# Substitutions in a minibinder against a Lysobacter amidase immunity protein

The target was a type VI secretion system (T6SS) amidase immunity protein from Lysobacter.

Target sequence: MIRLALLMAALGMATDADATTTEARLTLKKWGLAHCVATHVEGHREPGGAAMAGYFQTGSHQSEEAYRNVRSFFDAWVVERPSVPKLPGTDLSLMTCINAYESPEYEQVVREQDRFL

Starting minibinder: MTRDELERRLRDAVGVESFVRAFVSQQIATGDPDPDAMLETIKRGFRLAVDVPPSEDPVLDEIARRFVEELR

This is the structural model for those sequences.
Amino acid sequence: MIRLALLMAALGMATDADATTTEARLTLKKWGLAHCVATHVEGHREPGGAAMAGYFQTGSHQSEEAYRNVRSFFDAWVVERPSVPKLPGTDLSLMTCINAYESPEYEQVVREQDRFL
Amino acid sequence: MTRDELERRLRDAVGVESFVRAFVSQQIATGDPDPDAMLETIKRGFRLAVDVPPSEDPVLDEIARRFVEELR
């Protein structure tokens, strides 16, 4: 019981600062995916744009540069590392966006934007 | 850049009209919006969408007011 109580207390004390930064990073991270969908997935300009609006409005980063850096990552990824279908006529642009979003390179880009918090 | 060209670029930019529409609607639904704070938030979105120097702020302000008027 004492070990469990100490673990819960340590998590509580550590998570307040980490949770705020973690939440800010996640919101910016999702904004980037929304941008990719709105810009690079055919026919999704409006639903992707609406998601961009929501994550921008609730975001915590104090500079538009944070968002430009995230946007640039996706724009470059789509050109340099597209998902290539085996079957002709298959559109994998959404998969390309999801792969970029899940990449360790993207995690690093998002973390670098902490300087704008 | 001319005012009309900057406004056209903002209207064509991905997510800008969706952002302004959603944000203004939320502000109205939540209660008495602070009009100056609302316009500053809209201009943040504009500066993200179009890379403009700070000297263009009065032009962005005019455009932001026009966007808001269209939604009333």

All complexes described here were modeled, so both structures and binding outcomes are predictions rather than measurements.

## Step 1: A22→Q

A22→Q, in the binder's second helix, was predicted to boost binding. Alanine had made no steady contact, whereas glutamine hydrogen-bonded to the backbone of target A50. Its longer side chain and amide probably allowed it to reach a polar group that a methyl could not use. This variant became the working design.

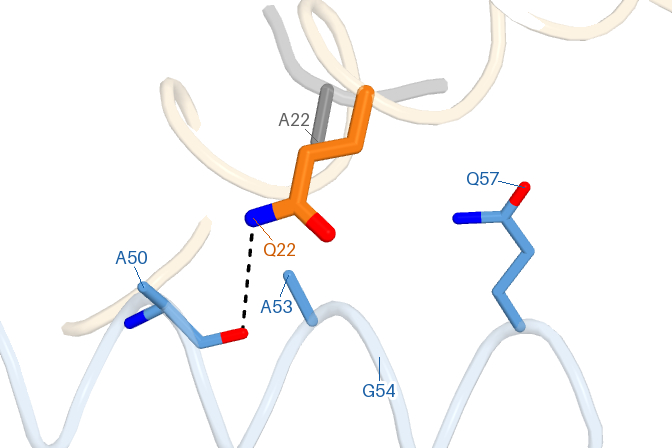
A22→Q beside target A50, A53, G54 and Q57, with the old side chain gray, the new one orange and target residues blue. Only one of the repeated predictions is pictured each time, with dashes for its possible hydrogen bonds; only those that persist from model to model count as bonds in the text.

## Step 2: V14→W/R44→H/L48→A

Computed binding fell sharply with V14→W/R44→H/L48→A, and the variant was discarded. Binder V14, in the first helix, had rested against target A38 and M52. In the third helix, R44 had lain on target F56 and hydrogen-bonded to the backbone of H61, while L48 had nestled among target W31, F56, E64 and Y67. The variant had no reliable placement, and any of these changes in size could have contributed.

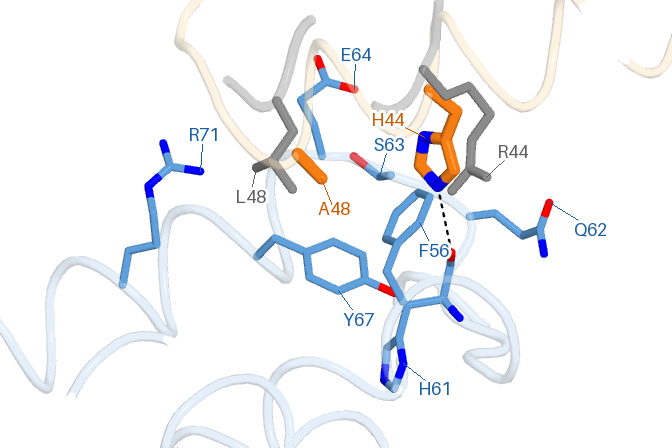
L48→A and R44→H near target F56, H61, E64, Y67 and R71.

## Step 3: F23→S/Q26→R

The second-helix pair F23→S/Q26→R was predicted to be advantageous. Serine gave up most of phenylalanine's contact with target Q57, but arginine lay against that residue and hydrogen-bonded to its backbone, where glutamine had only grazed it. Binder S18 also settled against target A50, and binder Q22 gained contact with target A53 and a hydrogen bond to the G54 backbone. Arginine's reach may have helped seat the helix, although the substitutions were not tested separately here. Both entered the working design.

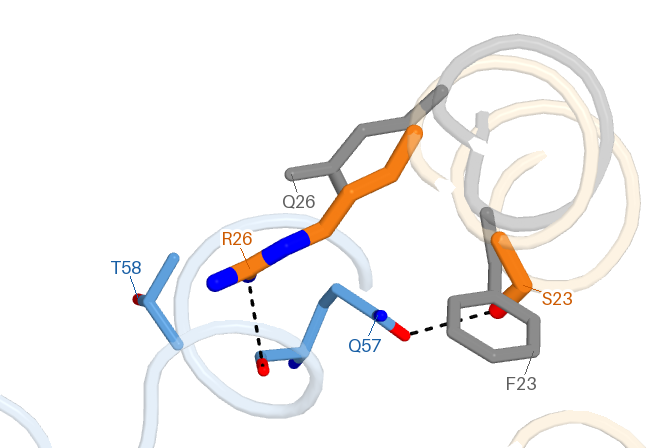
Q26→R and F23→S beside target Q57 and T58.

## Step 4: L48→A

On its own, L48→A was predicted to be severely damaging. The binder's leucine had contacted target W31, F56, E64, Y67 and R68, with its backbone hydrogen-bonded to R71. With alanine, no dependable binding arrangement emerged. Removing a branched hydrocarbon from this partly aromatic patch probably cost packing that this design relied on, and leucine stayed.

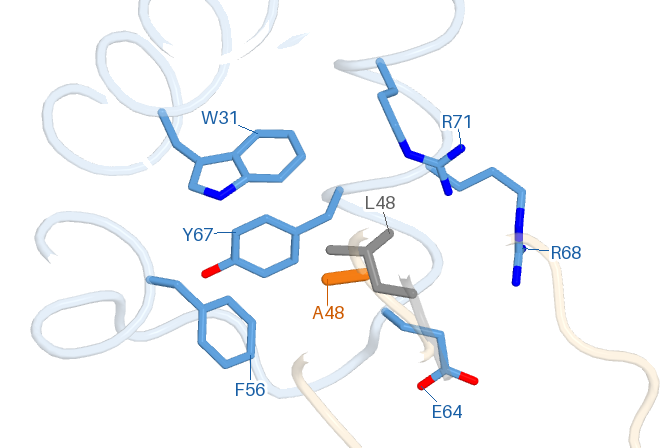
L48→A among target W31, F56, E64, Y67, R68 and R71.

## Step 5: R26→M/L48→K

R26→M/L48→K was predicted to diminish binding greatly, and the model could not place the variant with confidence. Methionine could not supply arginine's hydrogen bond to the backbone of target Q57. Lysine introduced a positive charge where leucine had met aromatic rings, close to target R68 and R71. Either change might have been costly, and neither was kept.

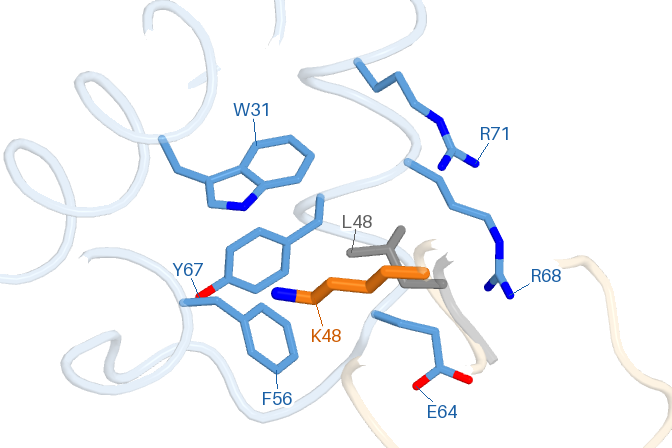
L48→K near target W31, F56, E64, Y67, R68 and R71, with the variant laid onto the earlier design's pose.

## Step 6: A37→E

A37→E was predicted to be tolerated, with essentially no change in binding. Neither residue at this third-helix position made steady contact with the target, so the added charge apparently had nothing there to attract or repel. The working design kept alanine.

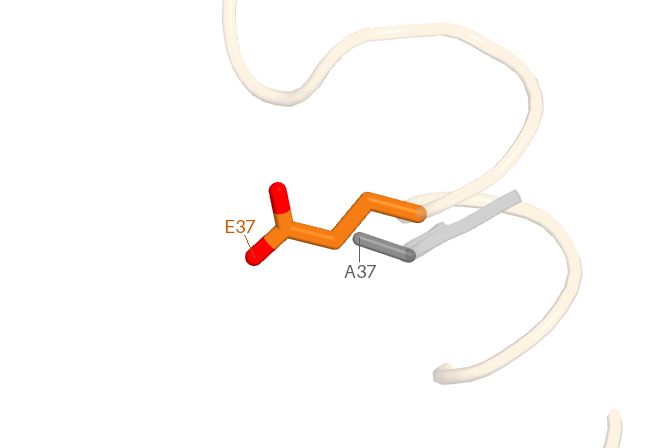
A37→E, with no target residue close enough to be drawn.

## Step 7: R47→K

With R47→K in the third helix, computed binding went down. Arginine had packed against target E64 and formed a salt bridge with it. Lysine preserved only the backbone hydrogen bond to target R68. Binder L48 also lost contact with R68, and binder D51 lost its salt bridge to target R71. Positive charge alone seemed insufficient, perhaps because arginine's longer reach and broad guanidinium group suited the site better. R47 was retained.

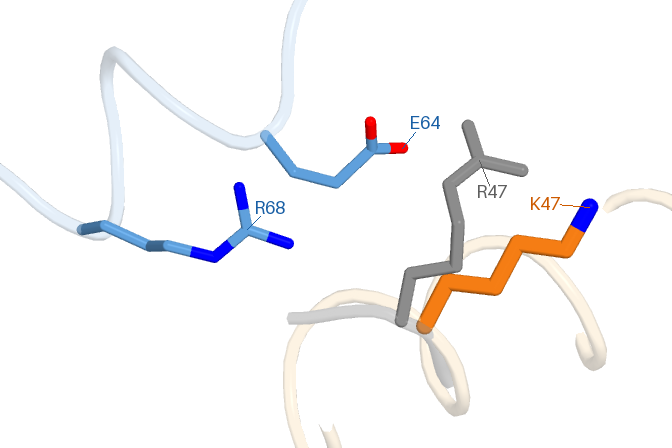
R47→K beside target E64 and R68.

## Step 8: R3→L/S23→F/R26→Q

R3→L/S23→F/R26→Q was predicted to diminish binding. Binder position 3 stayed clear of the target, while the other substitutions reversed step 3. Phenylalanine again leaned on target Q57, but glutamine lost arginine's hydrogen bond and packing there. The contacts that binder S18 and Q22 had gained in step 3 also vanished, though binder V14 picked up target A38. This supported the value of the S23/R26 pair without separating its members, and the pair remained.

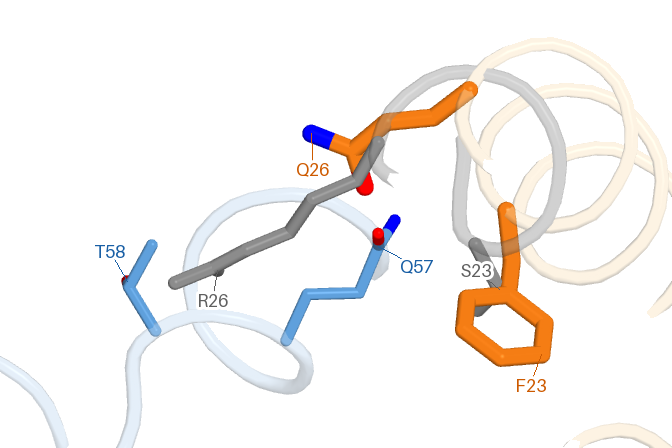
R26→Q and S23→F beside target Q57 and T58.

## Step 9: R9→Y/L48→A

The prediction for R9→Y/L48→A was weaker binding, so the working design stood. Alanine kept contact with target F56 and Y67 and the backbone hydrogen bond to R71, but did not reach W31, E64 or R68. Binder R47 lost its salt bridge to target E64. The penalty was milder than for L48→A alone, which the contacts did not explain, since neither residue at position 9, in the first helix, engaged the target.

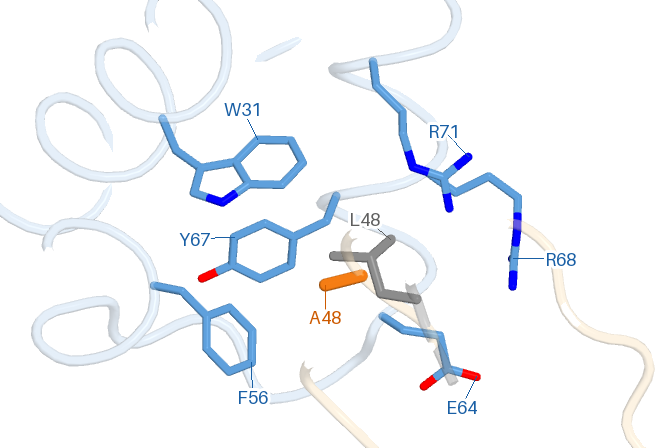
L48→A against target W31, F56, E64, Y67, R68 and R71.

## Step 10: L48→A/V52→I

Computed binding went up with L48→A/V52→I. Alanine made the same reduced set of contacts as in step 9. In the following loop, valine had brushed target R68, and isoleucine made no steady contact. The binder shifted, however, and its S18 now met target E46 through packing and through backbone and side-chain hydrogen bonds. In exchange, binder V14 left target R45, binder F19 left target F56, and binder Q22 lost its hydrogen bond to target A50.

Comparison with step 4 showed that I52 changed the predicted effect of A48, possibly by favoring this new seating. Both substitutions were carried forward.

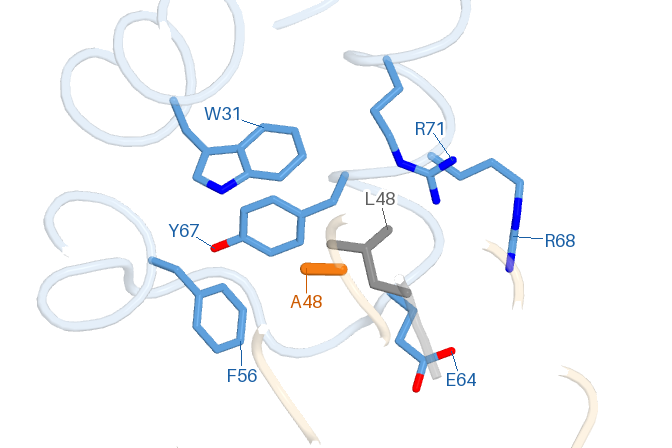
L48→A with target W31, F56, E64, Y67, R68 and R71 around it.

## Step 11: E17→I/S23→D/D51→H

E17→I/S23→D/D51→H was predicted to be highly damaging and left no convincing pose. In the binder's second helix, E17 had only skimmed target E46, and S23 had skimmed target A53 and Q57. Loop residue D51 had formed salt bridges with target R68 and R71, which histidine could not be expected to replace. That loss was a plausible cause, as was placing aspartate against an uncharged surface. All three substitutions were dropped.

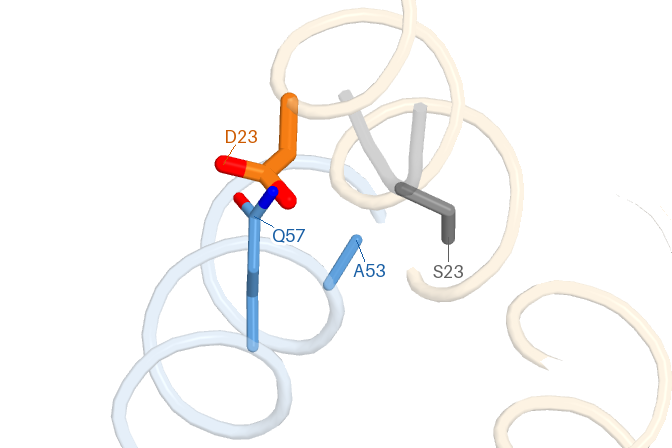
S23→D near target A53 and Q57, with the variant laid onto the earlier design's pose.

## Step 12: S18→A

Computed binding declined with S18→A. Alanine preserved the packing against target E46 and A50 and the backbone hydrogen bond to E46, but lacked serine's side-chain hydrogen bond. Binder E17 also came close to the like-charged target E46. New contacts from binder G15 to target R45 and from binder T41 to target Q57 apparently did not compensate. The hydroxyl seemed a useful partner for the target's carboxylate, and serine stayed.

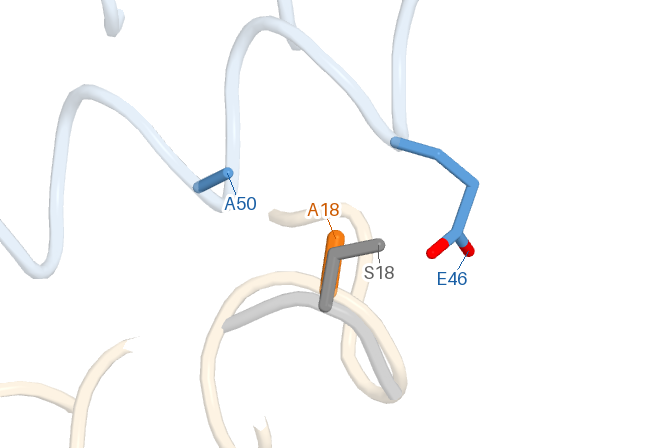
S18→A beside target E46 and A50.

## Step 13: V50→T

V50→T, in the loop after the third helix, was predicted to diminish binding. Valine had made only glancing contact with target R71. Threonine's backbone hydrogen-bonded to that arginine, while binder A49 lost its equivalent bond. Other contacts appeared, including the salt bridge from binder R47 to target E64, so the interface offered no clear explanation for the decline. Valine was kept.

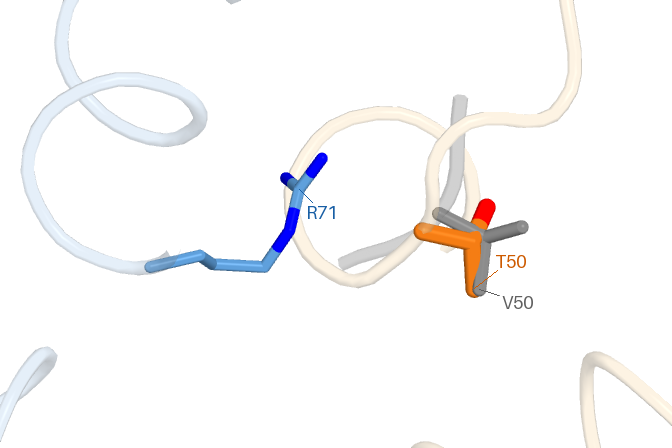
V50→T beside target R71.

## Step 14: V14→I/S18→A/E62→Q

A large drop in computed binding followed V14→I/S18→A/E62→Q. Isoleucine rested on target M52 as valine had, and position 62, in the fourth helix, remained out of contact. A18 now lacked both the side-chain and backbone hydrogen bonds to target E46, although the backbones of binder A13 and G15 gained bonds to target T39 and R45, respectively. The penalty exceeded that of S18→A alone, suggesting an added cost from one or both companions. The variant was set aside.

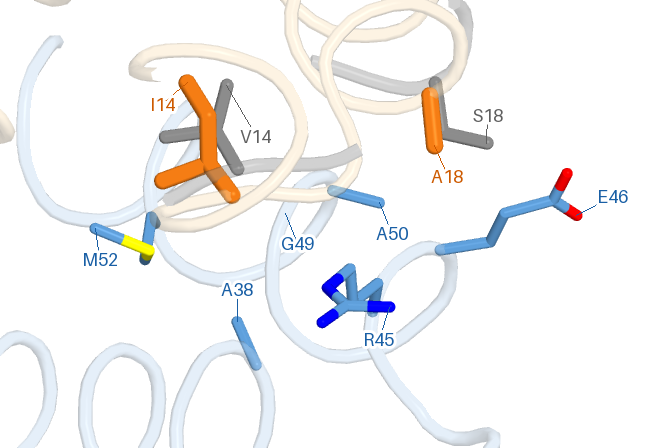
S18→A and V14→I near target A38, R45, E46, G49, A50 and M52.

## Step 15: V14→I/S23→F

V14→I/S23→F was predicted to be damaging and was not adopted. Phenylalanine spread across target A53, F56 and Q57, while isoleucine kept the contact with target M52. Binder A13 and G15 gained the same backbone bonds as in step 14, but binder D12 lost its bond to target R45, binder Q22 left target A50, and binder E17 approached target E46. The extra bulk at position 14 may have disturbed the first helix, though its effect was not isolated.

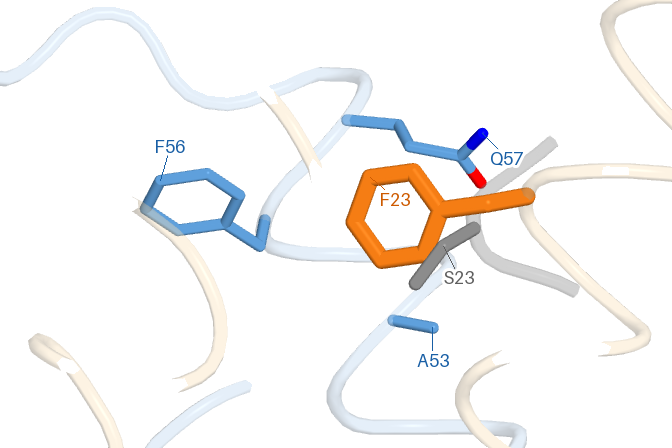
S23→F against target A53, F56 and Q57.

## Step 16: L10→I

Computed binding went down steeply with L10→I, although neither residue at this first-helix position made steady contact with the target. The binder shifted, bringing its V14 against target A38 and its F19 against target F56 and Q57, while its S18 lost all contact with target E46. Isoleucine branches closer to the backbone than leucine and may have altered the binder's internal packing. L10 remained.

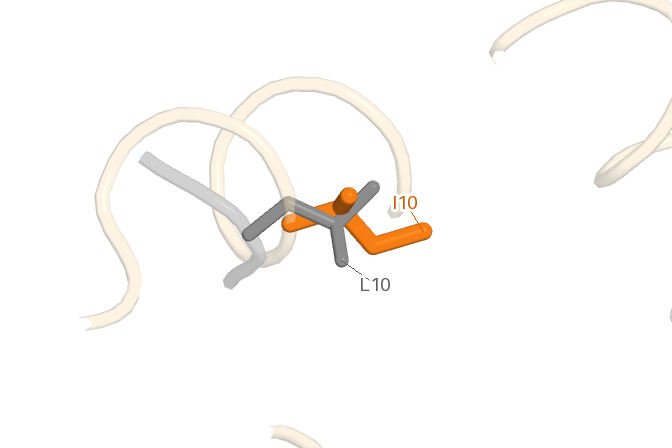
L10→I, with the old binder laid onto the new pose and no target residue close enough to be drawn.

## Step 17: S23→F/T41→R/P58→E

S23→F/T41→R/P58→E was predicted to boost binding, and all three substitutions were adopted. Phenylalanine covered target A53, F56 and Q57, this time with both V14 and R26 present in the binder. Arginine at third-helix position 41 only grazed target F56, as threonine had, and position 58 in the fourth helix stayed out of contact. Binder E17 moved near target E46, a potential repulsion. The aromatic packing was the most visible gain, but it had also appeared in step 15, so F23 could not take sole credit.

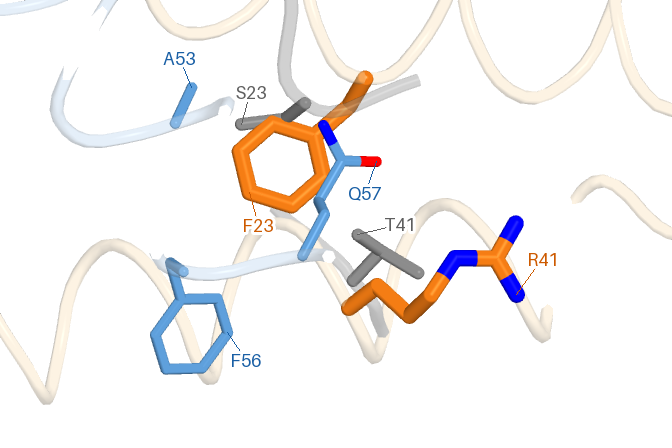
S23→F and T41→R near target A53, F56 and Q57.

## What the predictions favored at this target

The design from step 17 was the best overall, with a confidently modeled interface and much stronger predicted binding than the start. It carried A22→Q/Q26→R/T41→R/L48→A/V52→I/P58→E, with F23 restored.

Final minibinder: MTRDELERRLRDAVGVESFVRQFVSRQIATGDPDPDAMLERIKRGFRAAVDIPPSEDEVLDEIARRFVEELR

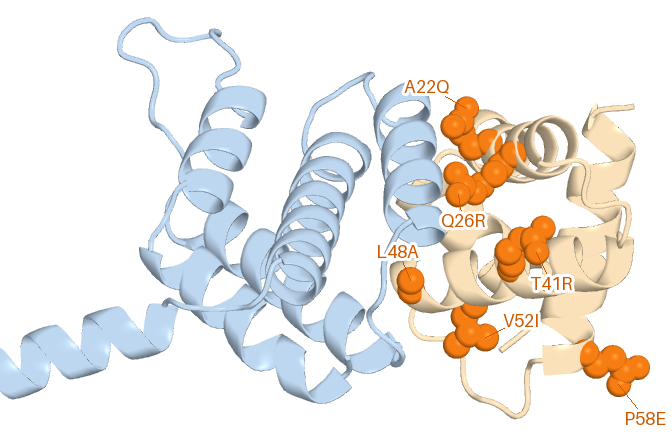
The final complex, with the target pale blue, the binder pale orange and side chains that differ from the start shown as orange spheres.

Along the target surface from E46 to Q57, the predictions favored nonpolar packing accompanied by polar side chains of suitable reach. Binder V14 and F19 covered target M52, while binder F23 and R44 met target F56. The binder's S18 supplied a hydroxyl to target E46, its Q22 lay against target A50 and A53, and its long R26 reached target Q57.

Around target E64, R68 and R71, the favored binder had arginine at 47, an acidic residue at 51, and backbone groups at 48 and 49 available to R71. Position 48 needed a nonpolar side chain against target F56 and Y67: leucine in the earlier pose, or alanine when accompanied by I52.

The predictions argued against removing the S18 hydroxyl, shortening L48 in isolation, and making the seemingly conservative substitutions R47→K, V50→T and L10→I. Combinations that enlarged V14, replaced D51 or put lysine at 48 were also disfavored, although those changes were never tested alone.